The target is a bacterial arginine repressor, a DNA-binding protein that regulates the genes of arginine metabolism.

Target sequence: MSSVTARRAKAISLIKAGLIHSQSDLVKQLKKAGFAVTQATASRDLEEIGAVRGRSSSGESVYKISNSDDESISRTMPVPSDLIISVEASGNLAVVRTPPGGAQLLASSLDHSGISEIIGTIAGDDTVLVVSRKATGGAQLAKELLAYGGIKRSGRGSK

The starting design is a 65-residue minibinder: SYYLTVFKKRGFTLEIEVPPRASEAEATRAVREALARQGRGYVDPVVIRAMVGFVFFFIEPLERQ

Predicted complex (target, then binder):
Amino acid sequence: MSSVTARRAKAISLIKAGLIHSQSDLVKQLKKAGFAVTQATASRDLEEIGAVRGRSSSGESVYKISNSDDESISRTMPVPSDLIISVEASGNLAVVRTPPGGAQLLASSLDHSGISEIIGTIAGDDTVLVVSRKATGGAQLAKELLAYGGIKRSGRGSK
Amino acid sequence: SYYLTVFKKRGFTLEIEVPPRASEAEATRAVREALARQGRGYVDPVVIRAMVGFVFFFIEPLERQ
């Protein structure tokens, strides 16, 4: 077994055990296991093994191995609610306005948010069309998207 | 070498390289440099801040203080 293969197998084991809370933790634990590693090496290992940050059952931030069993936790992107300026419904659409340059990031976040009502998005520079699964579902989507602002203590926009 | 973060949407991919344990200011600079490399036009500071938040979410949620 090559040293790279052995090192990555150990990294996977440590991450699955919930022991790795940062890249520094990974470096420390791999060194303790006898591997000569730098932070750059550990970073590449994390990328190669598909590790992502998530939360443990106790709420602590930990690395997890991305897989279908943890898909909703390890792959769900947060919705950047600060990018939602306004939402207007029209039939099966929720039309969202964002600050300049924000539409692509918001749309990407919505596509990966786990909101099953959304069947797709189209983004320009400052506008996202969010398509509902239901013919009249735009209104419900608009309500849900605006509620994200409440979770973040919807702010007065900065000037 | 440094961490690499990728944001994806069809027709949009942003790869961001940041130093280990990057400060908020360092991550902001890295985001702006990545946008400039792609030739992106004006991007609102609120959007930059959201991208920086994603950098810390994907690379390293704040070190345990």

The site on the target includes a loop from Ser74 to Pro80, the helical residues Asp82 and Leu83, and a loop at Pro99 and Pro100 that leads into a helix bearing Gln104, Leu105 and Ser108. A strand carrying Thr121 also contributes. All structures and binding changes described here come from a computational prediction, not from measurement.

The first round tries Ala50Gly in the binder's second helix. The starting design has no reliable placement on the target, so the alanine has no assignable contacts. Predicted affinity falls. The variant cannot be placed either, leaving contacts no help, though glycine may destabilize the helix. The start remains the working design.

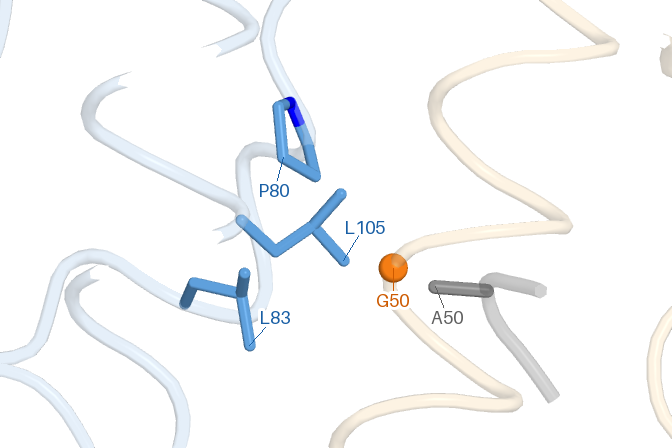
Ala50Gly near target Pro80, Leu83 and Leu105, with the old side chain gray, the new one orange and target residues blue. Only one of the repeated predictions is pictured each time, with dashes for its possible hydrogen bonds; the description keeps to bonds found in a majority of the models.

Pro61Glu replaces a proline farther along that helix, its contacts likewise unknown. The calculation strongly favors this mutation, and the variant becomes the working design. The binder now has a defined placement, with Glu61 forming a salt bridge to target Arg75. The charge pair probably helps, as may the removal of proline, which cannot donate a helical backbone hydrogen bond.

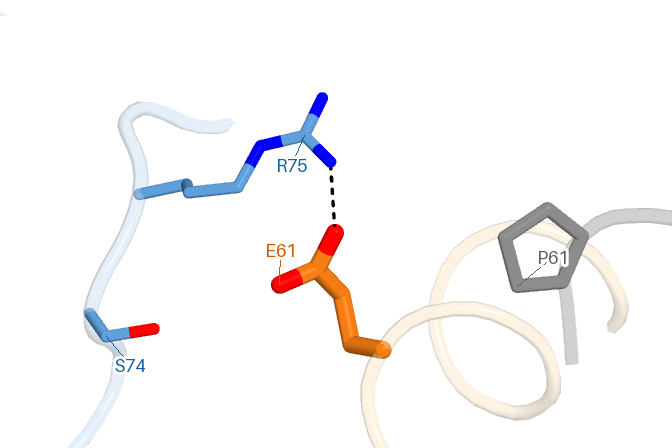
Pro61Glu near target Ser74 and Arg75, with the old binder overlaid on the new pose.

Next comes Val46Tyr, in the same helix, where valine rests against target Pro99. The mutation is disfavored and set aside. Tyrosine only grazes target Leu83, while binder Val47 loses its own contact with that leucine. The ring seems too bulky for this spot.

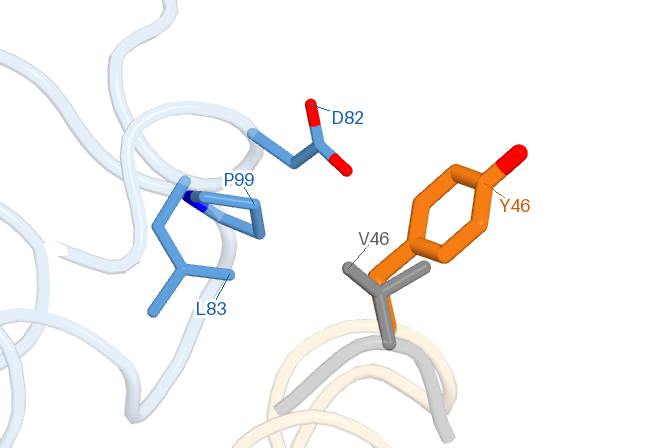
Val46Tyr with target Asp82, Leu83 and Pro99.

Asp44Met alters a binder loop residue that lies against target Pro99 and Pro100 and shares a backbone-to-backbone hydrogen bond with Pro100. Predicted affinity falls sharply, so aspartate stays. The binder shifts, and methionine retains only the Pro99 contact. The short aspartate may hold the loop in the shape that the backbone bond requires.

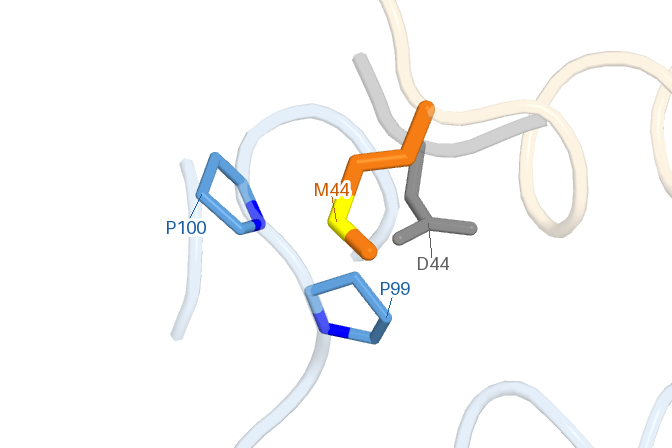
Asp44Met beside target Pro99 and Pro100.

Val46Arg returns to the valine that touches target Pro99. The calculation disfavors it, and valine is kept. Arginine contacts target Asp82 and Pro99, and the repositioned binder gains a salt bridge from its Arg49 to Asp82. However, its first strand loses hydrogen bonds to target Asn67 and Ser108, which may outweigh the gains.

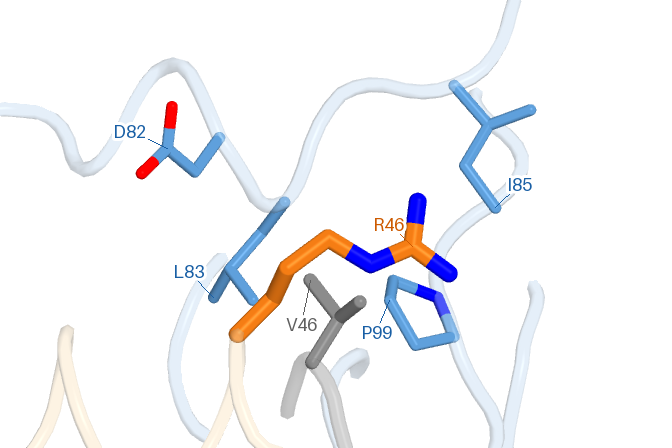
Val46Arg among target Asp82, Leu83, Ile85 and Pro99.

In that first strand, Lys8Ser changes a residue whose backbone hydrogen-bonds to target Ser108. The result is a large fall in predicted affinity, and the mutation is dropped. Serine sits against target Gln104 instead, and binder Phe7 leaves target Gln104 and Leu105. Although the original bond uses the backbone, the side chain appears to help position the strand.

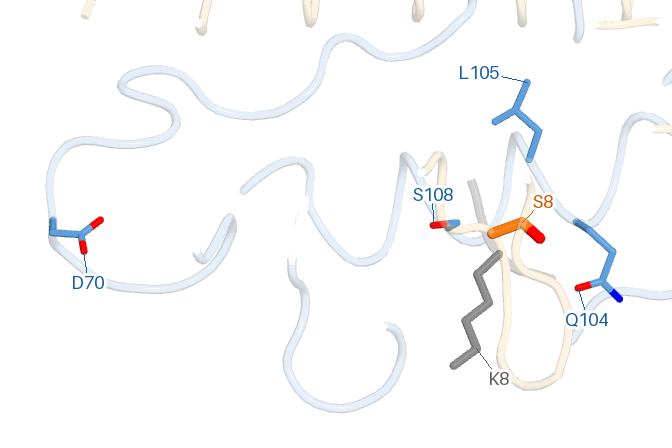
Lys8Ser with target Asp70, Gln104, Leu105 and Ser108.

The next round pairs Val47Trp with Phe58His in the second helix. Val47 nestles among target Leu83, Pro99, Gly101 and Gly102, while Phe58 meets target Asn67 and Met77. The pair is strongly disfavored and discarded. No dependable binding arrangement remains. Tryptophan plausibly overfills the valine's niche, but the two mutations' effects cannot be separated.

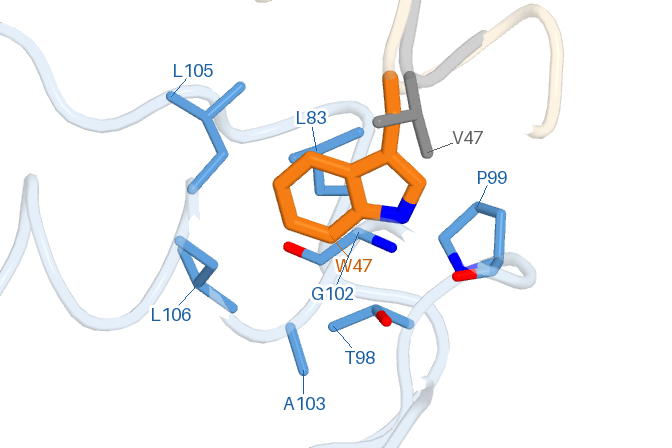
Val47Trp overlaid on the earlier pose, near target Leu83, Pro99, Gly102 and Leu105.

Ser1Thr and Asp44Lys also come together. The terminal serine brushes target Lys64, and Asp44 lies on target Pro99 and Pro100. Computed affinity falls steeply, and neither is kept. The binder's placement again becomes uncertain. The earlier methionine result casts suspicion on position 44, although this round does not isolate it.

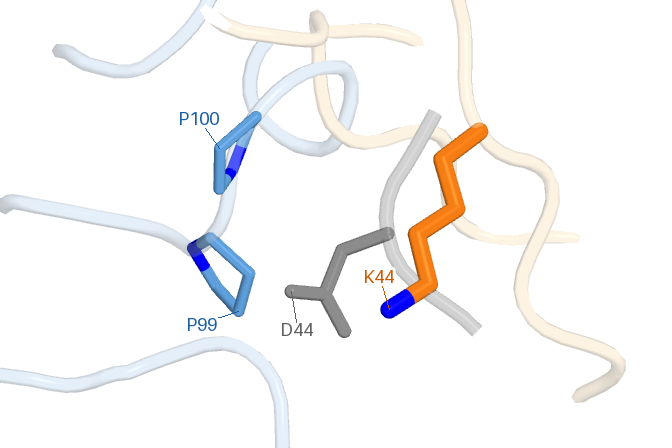
Asp44Lys overlaid on the earlier pose, beside target Pro99 and Pro100.

Thr5Gln changes a first-strand residue whose backbone hydrogen-bonds to target Asn67. Predicted affinity falls, so threonine stays. Glutamine still bonds to Asn67 and rests against it, but the binder moves, separating its Phe7 from target Gln104 and breaking its Lys8 bond to target Ser108. The longer side chain may pull the strand out of position.

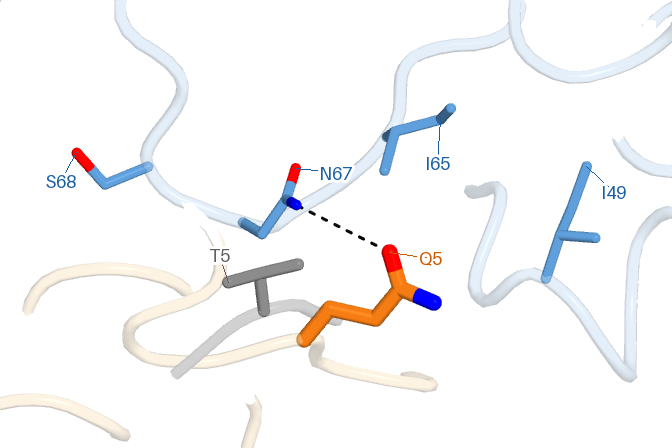
Thr5Gln with target Ile49, Ile65, Asn67 and Ser68.

Phe57Tyr adds a hydroxyl to a second-helix ring lying against target Met77 and Pro78. This is disfavored and left behind. Tyrosine keeps Pro78 but loses Met77, and binder Thr5 no longer bonds to target Asn67. A polar tip may be awkward on this nonpolar patch.

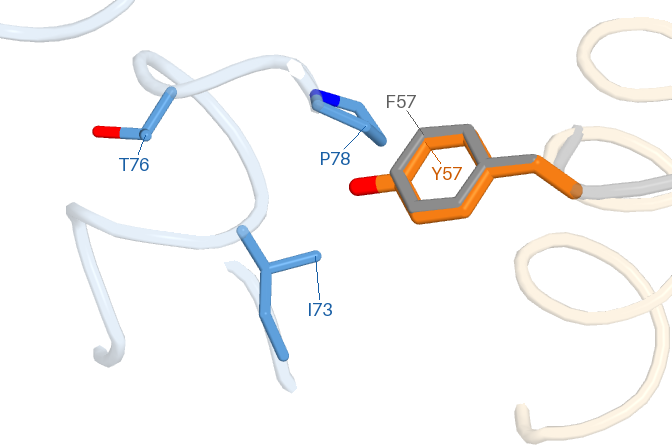
Phe57Tyr near target Ile73, Thr76 and Pro78, with the old binder overlaid on the new pose.

Lys8Arg revisits the strand residue bonded to target Ser108. Predicted affinity is essentially unchanged, and the working design keeps lysine. Arginine preserves the backbone bond, suggesting that either long, positive side chain serves.

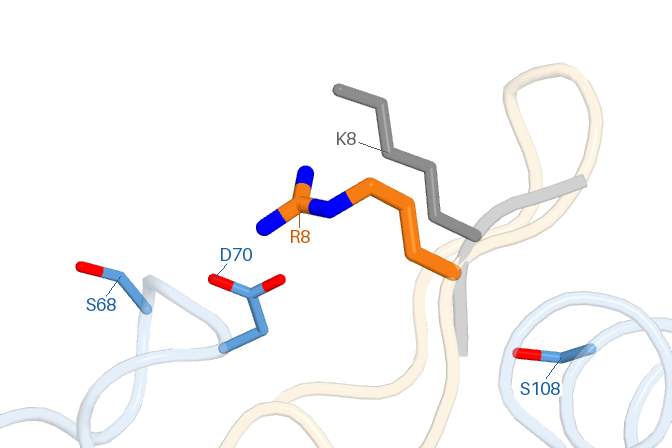
Lys8Arg with target Ser68, Asp70 and Ser108.

Lys8Asp puts a short, negative side chain on the same Ser108-bonded residue. The calculation strongly disfavors it, and lysine again stays. Like serine, aspartate ends up against target Gln104 without the bond to Ser108. Together, the substitutions point to a need for length, positive charge or both, perhaps because target Asp70 is nearby.

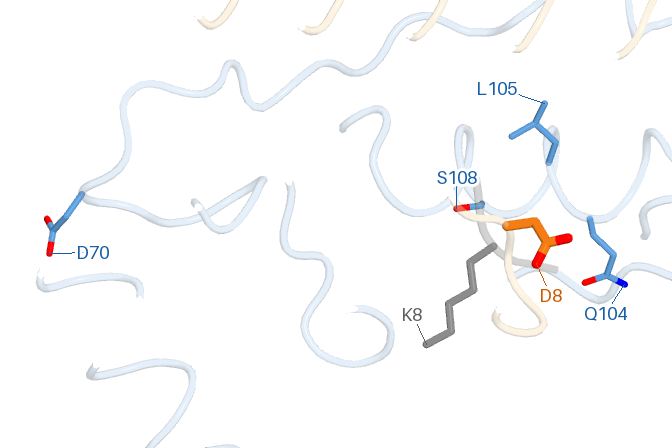
Lys8Asp with target Asp70, Gln104, Leu105 and Ser108.

Gly53Arg and Phe54Arg change neighbors in the second helix. The glycine has no consistent partner, whereas the phenylalanine touches target Met77, Pro78, Pro80, Leu105 and Ser109. Predicted affinity rises, and both mutations join the working design. Arg53 forms a salt bridge with target Asp82, while Arg54 keeps Met77 and Leu105 and hydrogen-bonds to Ser109. Binder Phe7 and Lys9 also settle against target Ser108. Arginine's hydrocarbon stem and polar tip may suit this mixed surface, but neither mutation can be credited alone.

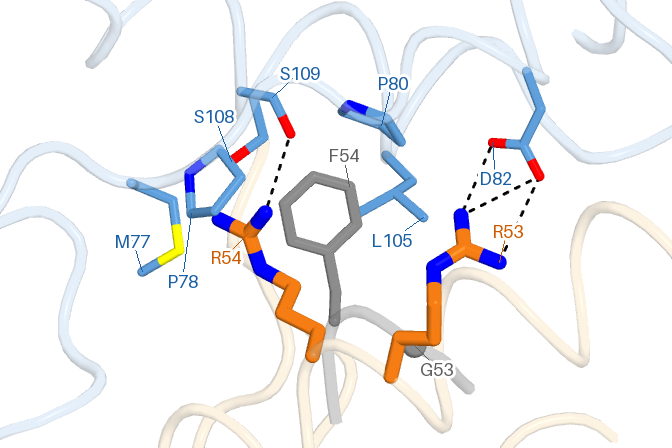
Gly53Arg and Phe54Arg with target residues including Met77, Asp82, Leu105 and Ser109.

Arg10Gly removes a side chain with no lasting target contact from the loop after the first strand. It is strongly favored and carried forward. Glycine itself only skims target Gln104, but neighboring binder Lys9 now lies against that glutamine and makes a backbone hydrogen bond to it. Glycine allows backbone angles that other residues resist, which may let the loop seat more closely.

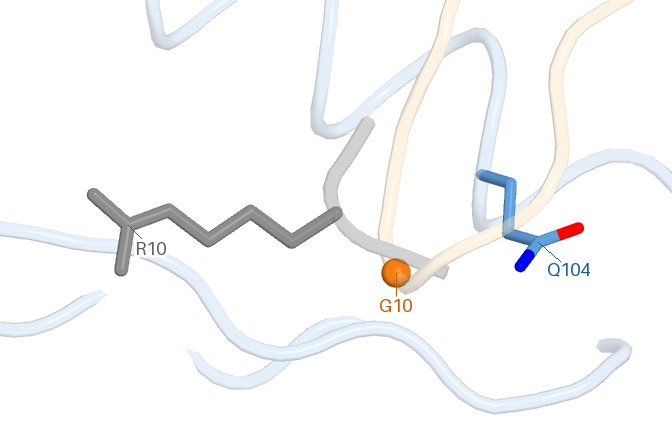
Arg10Gly beside target Gln104.

Arg53Ala replaces the helical arginine paired with target Asp82. The calculation has no clear preference, so arginine stays. The binder shifts and alanine finds no steady partner, which suggests that the salt bridge contributes little. Exposed charge pairs often gain little over their interactions with water.

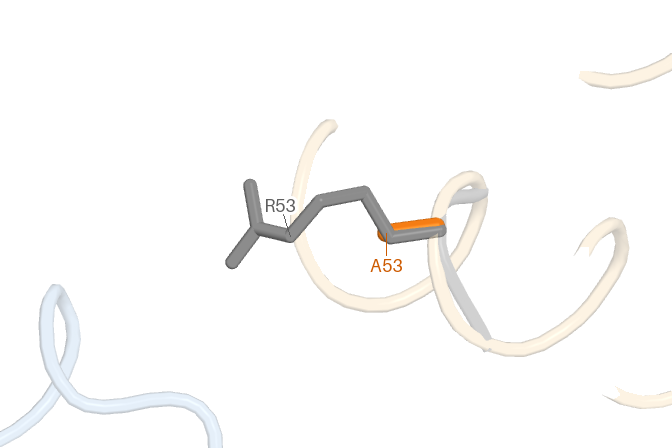
Arg53Ala, with the old binder overlaid on the new pose and no target residue close enough to draw.

Arg54Gln changes the adjacent arginine, which touches target Met77 and Leu105 and bonds to Ser109. Predicted affinity holds about level, and the working design is unchanged. Glutamine makes only glancing contact with target Met77 and Pro78. Elsewhere, binder Lys9 gains contact with target Thr121 and binder Arg40 forms a salt bridge to target Asp125, possibly compensating. Neither Arg53 nor Arg54 looks individually essential, so the source of their joint benefit remains open.

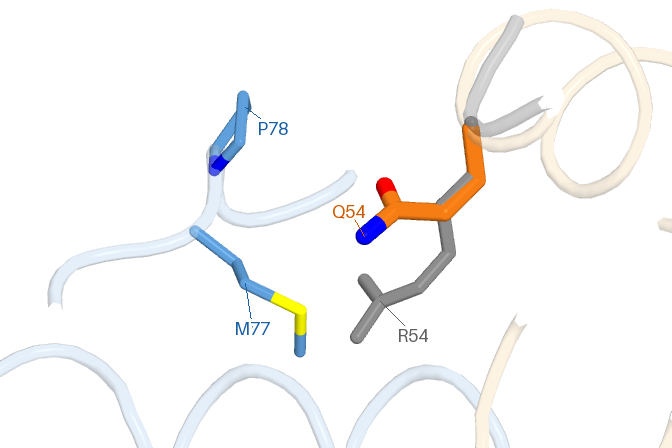
Arg54Gln near target Met77 and Pro78, with the old binder overlaid on the new pose.

Phe7Val shrinks a first-strand residue that covers target Gln104, Leu105 and Ser108. Modelled affinity hardly moves, and phenylalanine is retained. Valine still reaches Gln104 and Leu105. Binder Lys8 and Lys9 lose their backbone bonds to the target helix, but new contacts, including binder Arg40's salt bridge to target Asp125, may offset that.

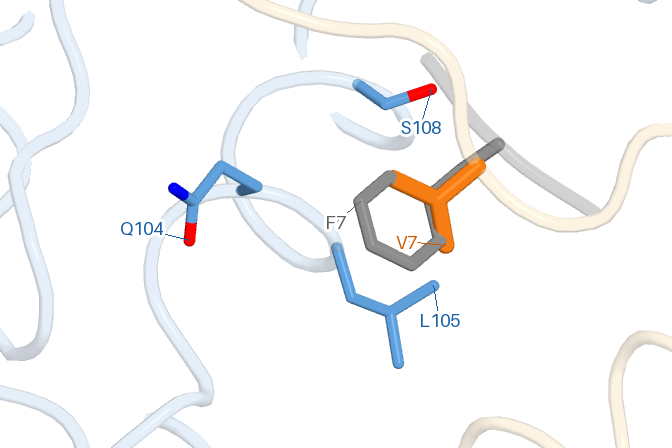
Phe7Val near target Gln104, Leu105 and Ser108, with the old binder overlaid on the new pose.

Gly10Thr places a branched side chain at the loop position that skims target Gln104. The mutation is disfavored, and glycine stays. Threonine has no stable contact, binder Lys9 loses its bond to Gln104, and binder Phe57 and Glu61 lose packing against target Arg75. Since glycine is favored over both arginine and threonine, backbone freedom is the likely explanation.

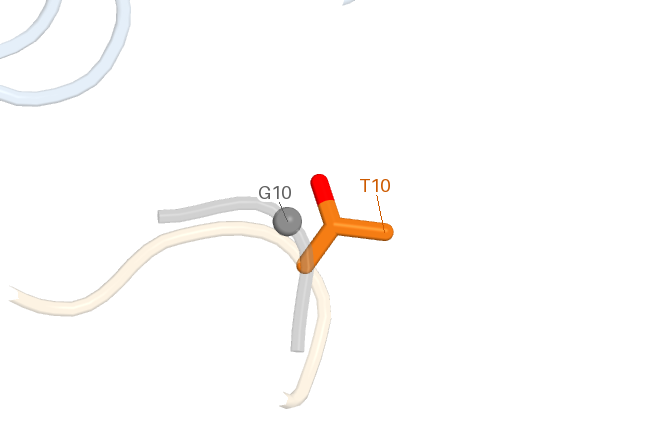
Gly10Thr, with the old binder overlaid on the new pose and no target residue close enough to draw.

The best design overall carries Arg10Gly, Gly53Arg, Phe54Arg and Pro61Glu. Its predicted affinity is far above that of the start, and its interface is modelled with confidence.

Final sequence: SYYLTVFKKGGFTLEIEVPPRASEAEATRAVREALARQGRGYVDPVVIRAMVRRVFFFIEELERQ

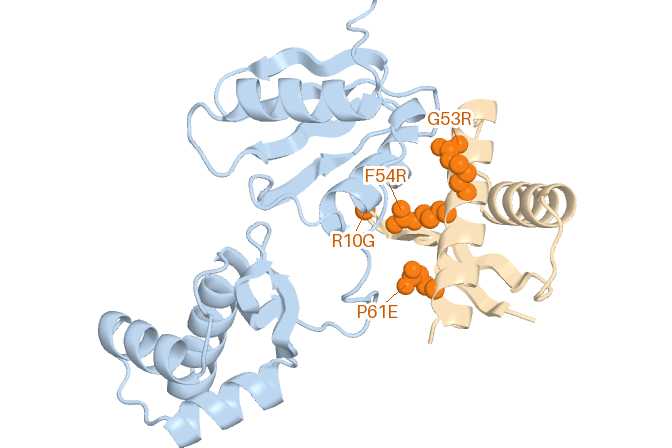
The final complex, with the target pale blue, the binder pale orange and side chains that differ from the start as orange spheres.

Against this target, the predictions favor a binder that engages with both a helix and a strand. On the helix, they favor glutamate over proline at position 61, facing target Arg75, and phenylalanine over tyrosine at 57, against target Met77 and Pro78. Compact, nonpolar valines at 46 and 47 fit the surface around target Pro99, and Asp44 in the preceding loop supplies a backbone bond to target Pro100. Arginines at 53 and 54 are favored as a pair, though alanine at 53 or glutamine at 54 does about as well.

Along the strand, the predictions favor a long, positive residue at 8 and accept either phenylalanine or valine at 7, over target Gln104 and Leu105. They prefer glycine at 10, beside a Lys9 that reaches target Gln104, Asp111 and Thr121. The changes to avoid, by the same calculation, are bulky residues at 46 and probably 47, replacement of Asp44, short polar or acidic residues at 8, glutamine at 5, and glycine at helical position 50.